The binder, a nanobody, covers a largely helical patch of eukaryotic translation initiation factor 5, where aromatic side chains lie among charged residues and flanking loops.

Target: MSVNVNRSVSDQSYHYKMPRLIAKVEGKGNEIKTGIVNMVDIAKALNEPPTYPTKYFGCELGAQNQFDVKNDCYIVNGSHEANKLQDMLDGFIKNFFSLS

Starting binder: EVQLVESGGGLVQAGGSLRLSCAASGFESDLRIEYWYRQAPGKEREWVAAISFGGGTRYADSVKGRFTISRDNSKNTVYLQMNSLKPEDTAVYYCNVRALDPDFGIKDYWGQGTQVTVSS

Backbone model:
Amino acid sequence: MSVNVNRSVSDQSYHYKMPRLIAKVEGKGNEIKTGIVNMVDIAKALNEPPTYPTKYFGCELGAQNQFDVKNDCYIVNGSHEANKLQDMLDGFIKNFFSLS
Amino acid sequence: EVQLVESGGGLVQAGGSLRLSCAASGFESDLRIEYWYRQAPGKEREWVAAISFGGGTRYADSVKGRFTISRDNSKNTVYLQMNSLKPEDTAVYYCNVRALDPDFGIKDYWGQGTQVTVSS
Repeated sequence: MSVNVNRSVSDQSYHYKMPRLIAKVEGKGNEIKTGIVNMVDIAKALNEPPTYPTKYFGCELGAQNQFDVKNDCYIVNGSHEANKLQDMLDGFIKNFFSLS
Repeated sequence: EVQLVESGGGLVQAGGSLRLSCAASGFESDLRIEYWYRQAPGKEREWVAAISFGGGTRYADSVKGRFTISRDNSKNTVYLQMNSLKPEDTAVYYCNVRALDPDFGIKDYWGQGTQVTVSS
């Protein structure tokens, strides 16, 4: 499933198609972590490295990240729902990429 | 404390070139995007160029092919190289940084502006 994202008001006719965020919670206890399975595809739609939206999630959730770029692993520690991460991603896009 | 200082503006003849600089200090993370805006007398401020997290650049149609935004992370400085200047480029040019601040969230920071005047 894809959603449209408008990255720039000055480009008016440009609309950004972005895949919906897919998250997978793994582990148990204090080793629970959430991997963003399709972060590379999301980042490609943003035209940004996948580490930046993942760092944003970590900062906003007060959670550490783990990155293994070779294996496309983009992780936020703790248990996080995909819908919540999607809402945060939408805010990330709106607040960073909207022109003033 | 965040500070942005623009420099490099001045008077130049049409067809000439200028390089603007925006020196940044006080930012705590690399979660930031840098922009150039300009405002001509009697007009609203308009976007000119942006450089994103990964270094990707975007330009307003009116400046494409003539202006180049770049960033030197070792100096915390963003540049705007302006070539083939036209009288229509006359404006105050502003550096804007949008950044994630750990205390204040996503926030815009603005420099004081630098005047560019292009004469015929």

All structures and binding outcomes here are computed predictions, not assay results. Residues are numbered sequentially along each chain, not by an antibody scheme, and every substitution is in the binder.

## Design 1

Problem: Which way does predicted affinity move with Y35V+L100Y?

Solution: Upward. In CDR1, Val35 still packs against target Leu99 but loses tyrosine's hydrogen bond to the target Phe96 backbone. In CDR3, Tyr100 keeps leucine's contact with target Tyr56, trades Cys59 for Phe96, and hydrogen-bonds to Glu60. The pose shifts, and both substitutions carry forward, their separate contributions unresolved here.

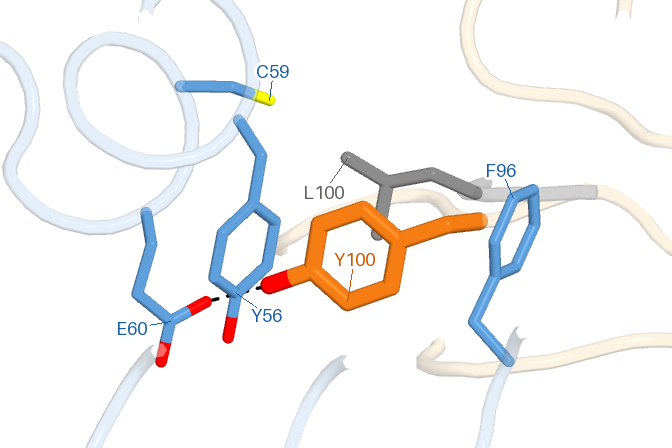
L100Y near target Tyr56, Cys59, Glu60 and Phe96, with the old side chain gray, the new one orange and target residues blue. Here and below, any dashes link polar atoms that lie close in one sampled model; the text goes by what most predictions agree on, which may be fewer bonds.

## Design 2

Problem: Against the best design so far, is D30Y+R58E predicted to bind more tightly or loosely?

Solution: Far more loosely, with no reliable pose. The pair removes two salt bridges: CDR1 Asp30 to target Lys55, and CDR2 Arg58 to target Glu48. Glu58 might also repel that glutamate, but either substitution could be responsible.

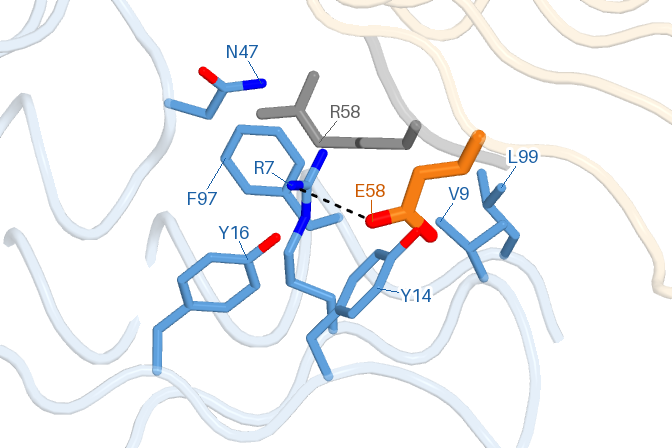
R58E near target Arg7, Asn47, Phe97 and Leu99.

## Design 3

Problem: Would dropping F53S+R58K mean missing a better predicted binder?

Solution: No, predicted binding declines. In CDR2, Phe53 only grazes target Tyr52 in this pose, while Ser53 hydrogen-bonds to it. Lys58 bonds to the target Phe97 backbone but lacks arginine's Glu48 salt bridge and Phe97 packing. Two binder backbone bonds to target Asn47 and Glu48 also disappear, suggesting a looser grip on that loop.

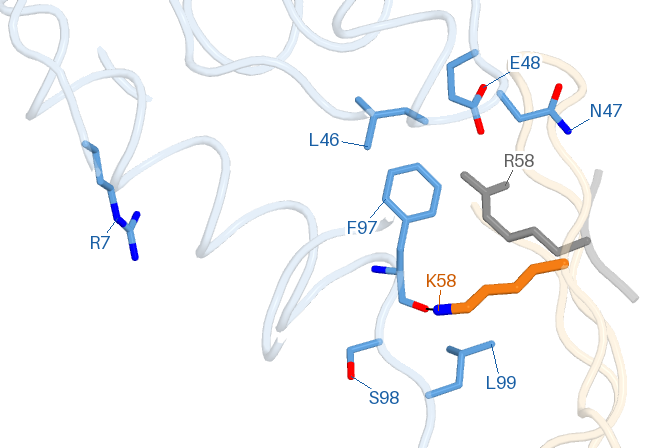
R58K near target Leu46, Glu48 and Phe97.

## Design 4

Problem: What is the predicted binding outcome of R98W+P102K?

Solution: A large reduction, with no dependable placement. In CDR3, Arg98 packs against target Phe96 and hydrogen-bonds to the backbone there and at Ser98, while Pro102 rests on target Cys59. Tryptophan probably cannot reproduce those bonds, and losing proline may loosen the loop.

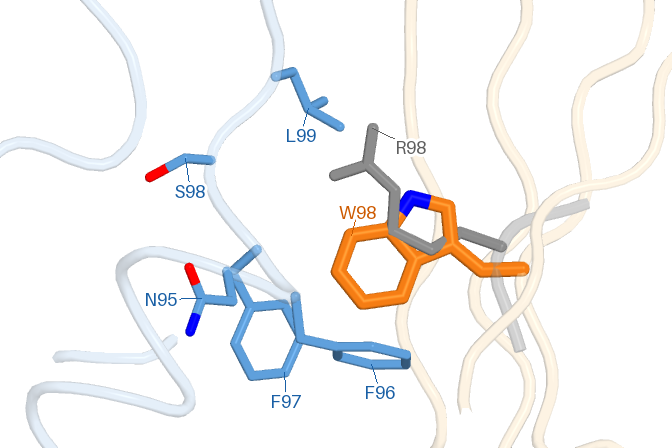
R98W laid onto the earlier pose, near target Asn95, Phe96 and Ser98.

## Design 5

Problem: Say we introduce G54R+P102V. Is the prediction a gain, a loss or no real change?

Solution: A large loss. CDR2 Gly54 only skims the target, whereas Arg54 packs against target Pro49 and brings positive charge close to Lys55, which is probably unfavorable. Val102 retains little of proline's contact with target Cys59. The pose shifts, and binder Leu31 loses target Tyr56 and Cys59.

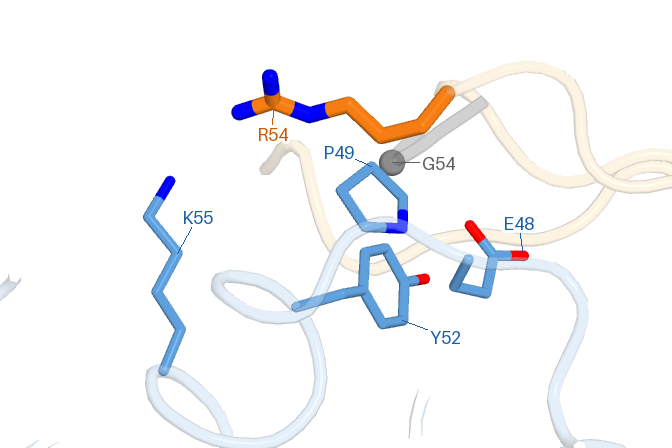
G54R near target Glu48, Pro49, Tyr52 and Lys55.

## Design 6

Problem: What consequence does G56E have for predicted binding?

Solution: It becomes stronger. CDR2 Gly56 offers a backbone hydrogen bond to target Glu48; Glu56 instead packs against and hydrogen-bonds to target Asn47. The pose shifts, giving up some contacts with target Tyr52, while binder Phe53 gains contacts with target Glu48 and Phe92. The benefit may come partly from this reseating. Glu56 carries forward.

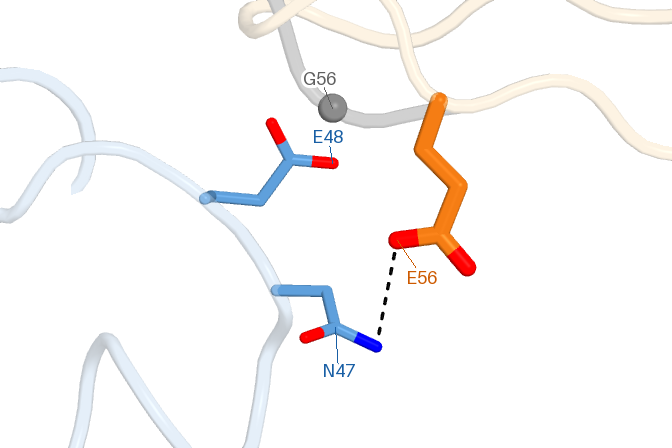
G56E near target Asn47 and Glu48.

## Design 7

Problem: In which direction does Y100L move predicted affinity?

Solution: Downward. Restoring leucine keeps the packing against target Tyr56 and Cys59 but loses both packing and a hydrogen bond with Glu60. This isolates position 100 and suggests that tyrosine's reach and hydroxyl group are useful.

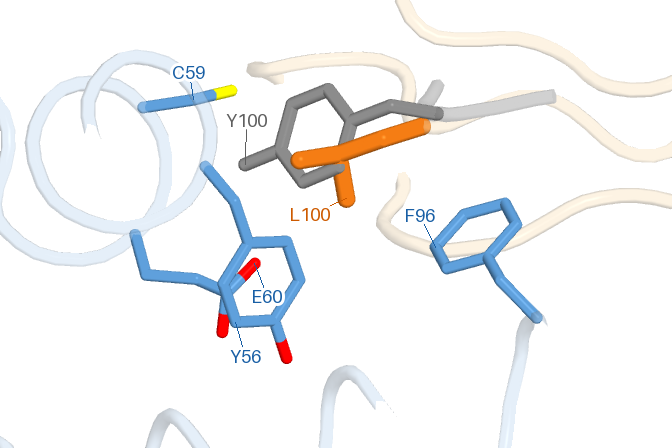
Y100L near target Tyr56, Cys59 and Glu60.

## Design 8

Problem: Is F53P+E56L a tighter or looser predicted binder than the best design so far?

Solution: Much looser. Phe53 lies against target Glu48, Tyr52, Phe92, Phe96 and Phe97, with a backbone hydrogen bond to Glu48. Proline keeps only Tyr52 and Phe96. In a shifted pose, Leu56 packs against target Arg7 and gives up Asn47. Either loss could matter.

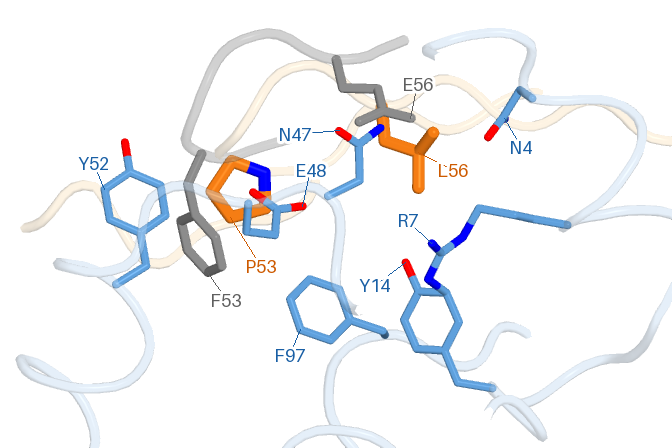
F53P+E56L near target Arg7, Asn47, Glu48, Tyr52 and Phe97.

## Design 9

Problem: Would setting aside D30V+V35L forfeit a predicted improvement?

Solution: No, predicted binding falls sharply and no convincing pose emerges. Val30 cannot form aspartate's salt bridge with target Lys55, and Leu35 adds bulk where valine already meets target Leu99. The two effects cannot be separated.

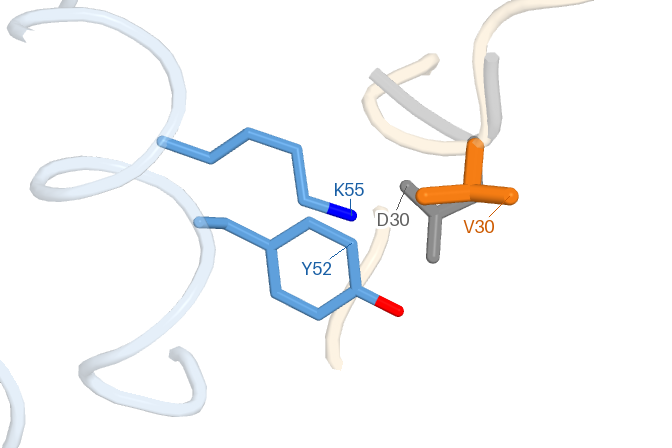
D30V laid onto the earlier pose, near target Tyr52 and Lys55.

## Design 10

Problem: What binding outcome is predicted for I106E?

Solution: A large reduction, without a reliable pose. CDR3 Ile106 packs against target Tyr56, Asn95 and Phe96. A charged carboxylate probably pays heavily for shedding water against this mostly aromatic surface.

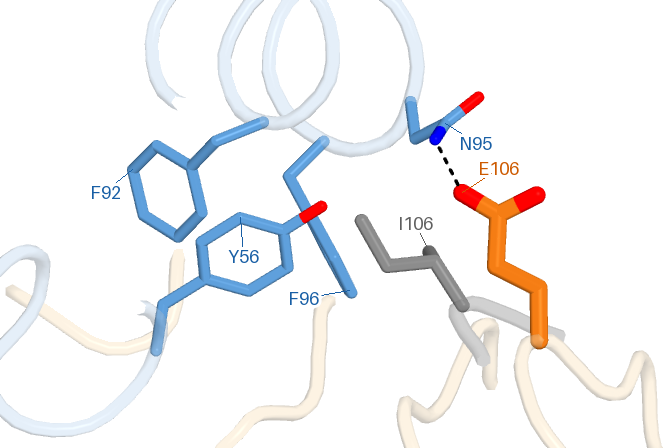
I106E near target Tyr56, Phe92, Asn95 and Phe96.

## Design 11

Problem: Suppose we make G105P. Is a gain, a loss or no real change predicted?

Solution: A large loss. CDR3 Gly105 has no consistent target contact, and proline merely brushes target Glu60. However, binder Ile106 loses target Tyr56, and binder Arg98 loses its bond to the target Phe96 backbone. Proline's rigidity may distort the loop that positions both.

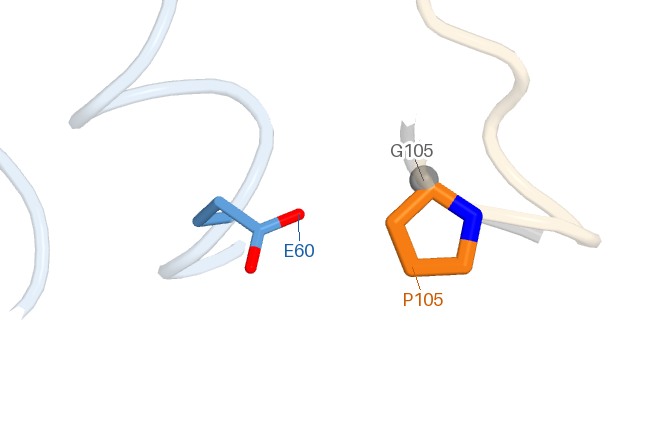
G105P near target Glu60.

## Design 12

Problem: What does V35I+F53W do to predicted binding?

Solution: It becomes much weaker. Ile35 still meets target Leu99, and Trp53 packs against the same target residues as phenylalanine, with a backbone bond to Tyr52 replacing that to Glu48. Binder Leu31 and Ile106 lose target Tyr52 and Tyr56, respectively. Extra bulk may displace them, though the contacts hardly explain so large a drop.

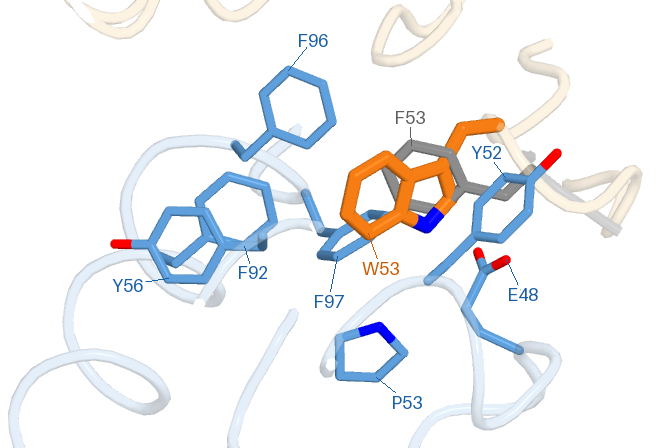
F53W near target Glu48, Tyr52, Phe92, Phe96 and Phe97.

## Design 13

Problem: Where does predicted affinity go with G54S?

Solution: It stays about level. Ser54 keeps glycine's backbone bond to target Glu48, adds a side-chain bond to it, and packs against Pro49. Binder Phe53 and Arg98 each lose a hydrogen bond, perhaps offsetting those gains. Gly54 stays.

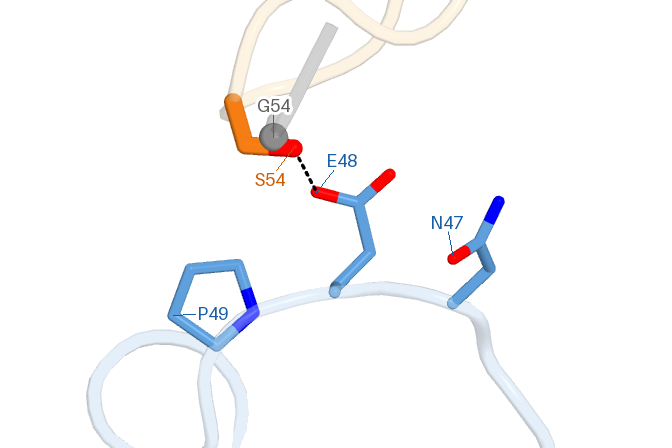
G54S near target Asn47, Glu48 and Pro49.

## Design 14

Problem: Is Y100D predicted to bind more tightly or loosely than the best design so far?

Solution: Far more loosely, with no trustworthy pose. Aspartate lacks the ring that covers target Tyr56 and Cys59, and would put negative charge near target Glu60. That may explain why it fares worse than leucine, which preserves the nonpolar packing.

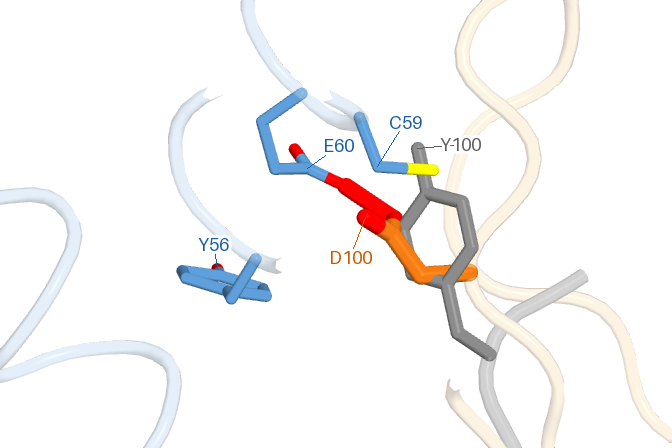
Y100D near target Tyr56, Cys59 and Glu60.

## Design 15

Problem: Would leaving out V35Y+F53T mean overlooking a stronger predicted binder?

Solution: No, predicted binding drops steeply and the pose is uncertain. Tyrosine replaces the valine against target Leu99, while threonine removes the ring against target Tyr52, Phe92, Phe96 and Phe97. Since the starting binder accommodates Tyr35, Thr53 is the likelier cause, though it is not isolated.

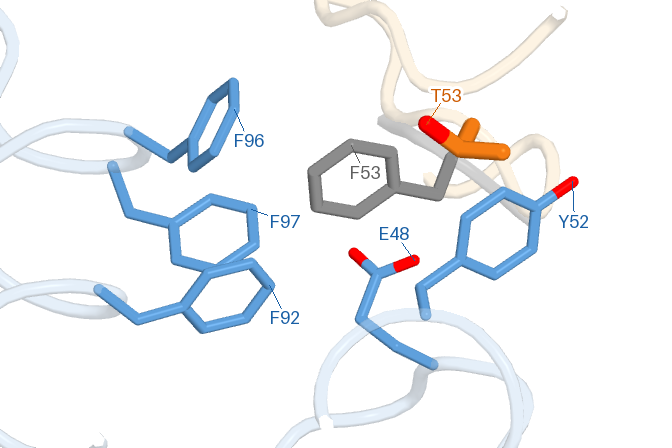
F53T laid onto the earlier pose, near target Tyr52, Phe92, Phe96 and Phe97.

## Design 16

Problem: What is the predicted outcome of A99P for binding?

Solution: A large reduction, with no credible placement. CDR3 Ala99 scarcely reaches target Phe96, so lost contact explains little. Proline may instead constrain the backbone between binder Arg98 and Tyr100, which both engage the target.

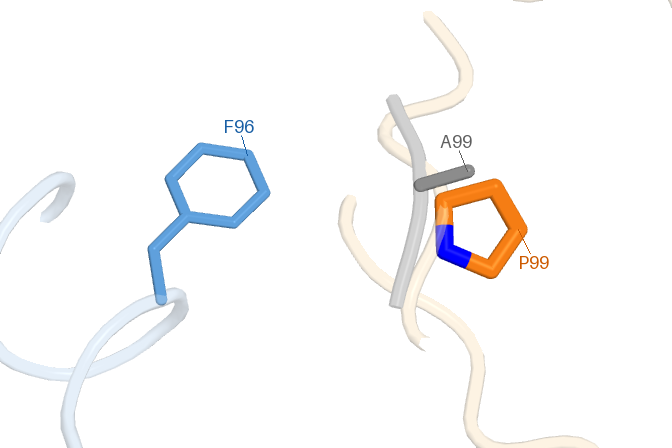
A99P near target Phe96.

## What the target wants

The best design overall is Design 6, carrying Y35V+G56E+L100Y. It is predicted to bind far better than the starting binder, with moderate confidence in its interface.

Final binder: EVQLVESGGGLVQAGGSLRLSCAASGFESDLRIEVWYRQAPGKEREWVAAISFGGETRYADSVKGRFTISRDNSKNTVYLQMNSLKPEDTAVYYCNVRAYDPDFGIKDYWGQGTQVTVSS

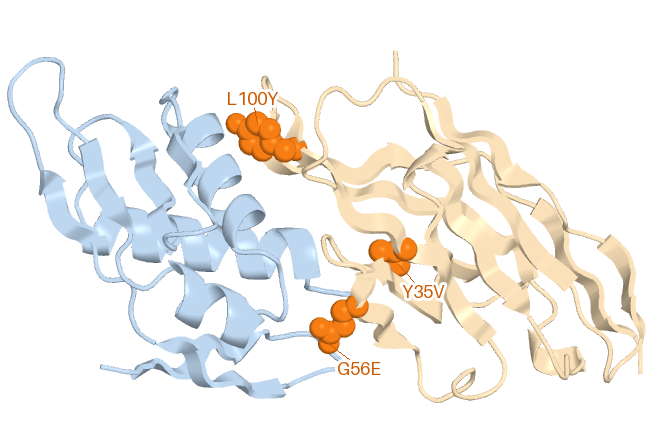
The final complex, with the target pale blue, the binder pale orange and side chains that differ from the start as orange spheres.

The predictions favor nonpolar cover for the target's aromatic patch, with polar partners at its edges. In CDR3, that means a hydrophobic Ile106 against target Tyr56 and Phe96, and Tyr100, which combines packing with a bond to target Glu60. In CDR2, they favor Glu56 over glycine beside target Asn47, and a small glycine or serine at binder position 54.

Evidence from paired substitutions is less direct, but supports keeping the binder's Phe53 against the aromatic patch, Asp30 opposite target Lys55, Arg98 bonded to the target backbone, and Val35 against target Leu99.

The predictions argue against negative charge at binder positions 100 and 106, and against proline at 99 or 105, where even residues with little target contact appear to matter for the shape of CDR3.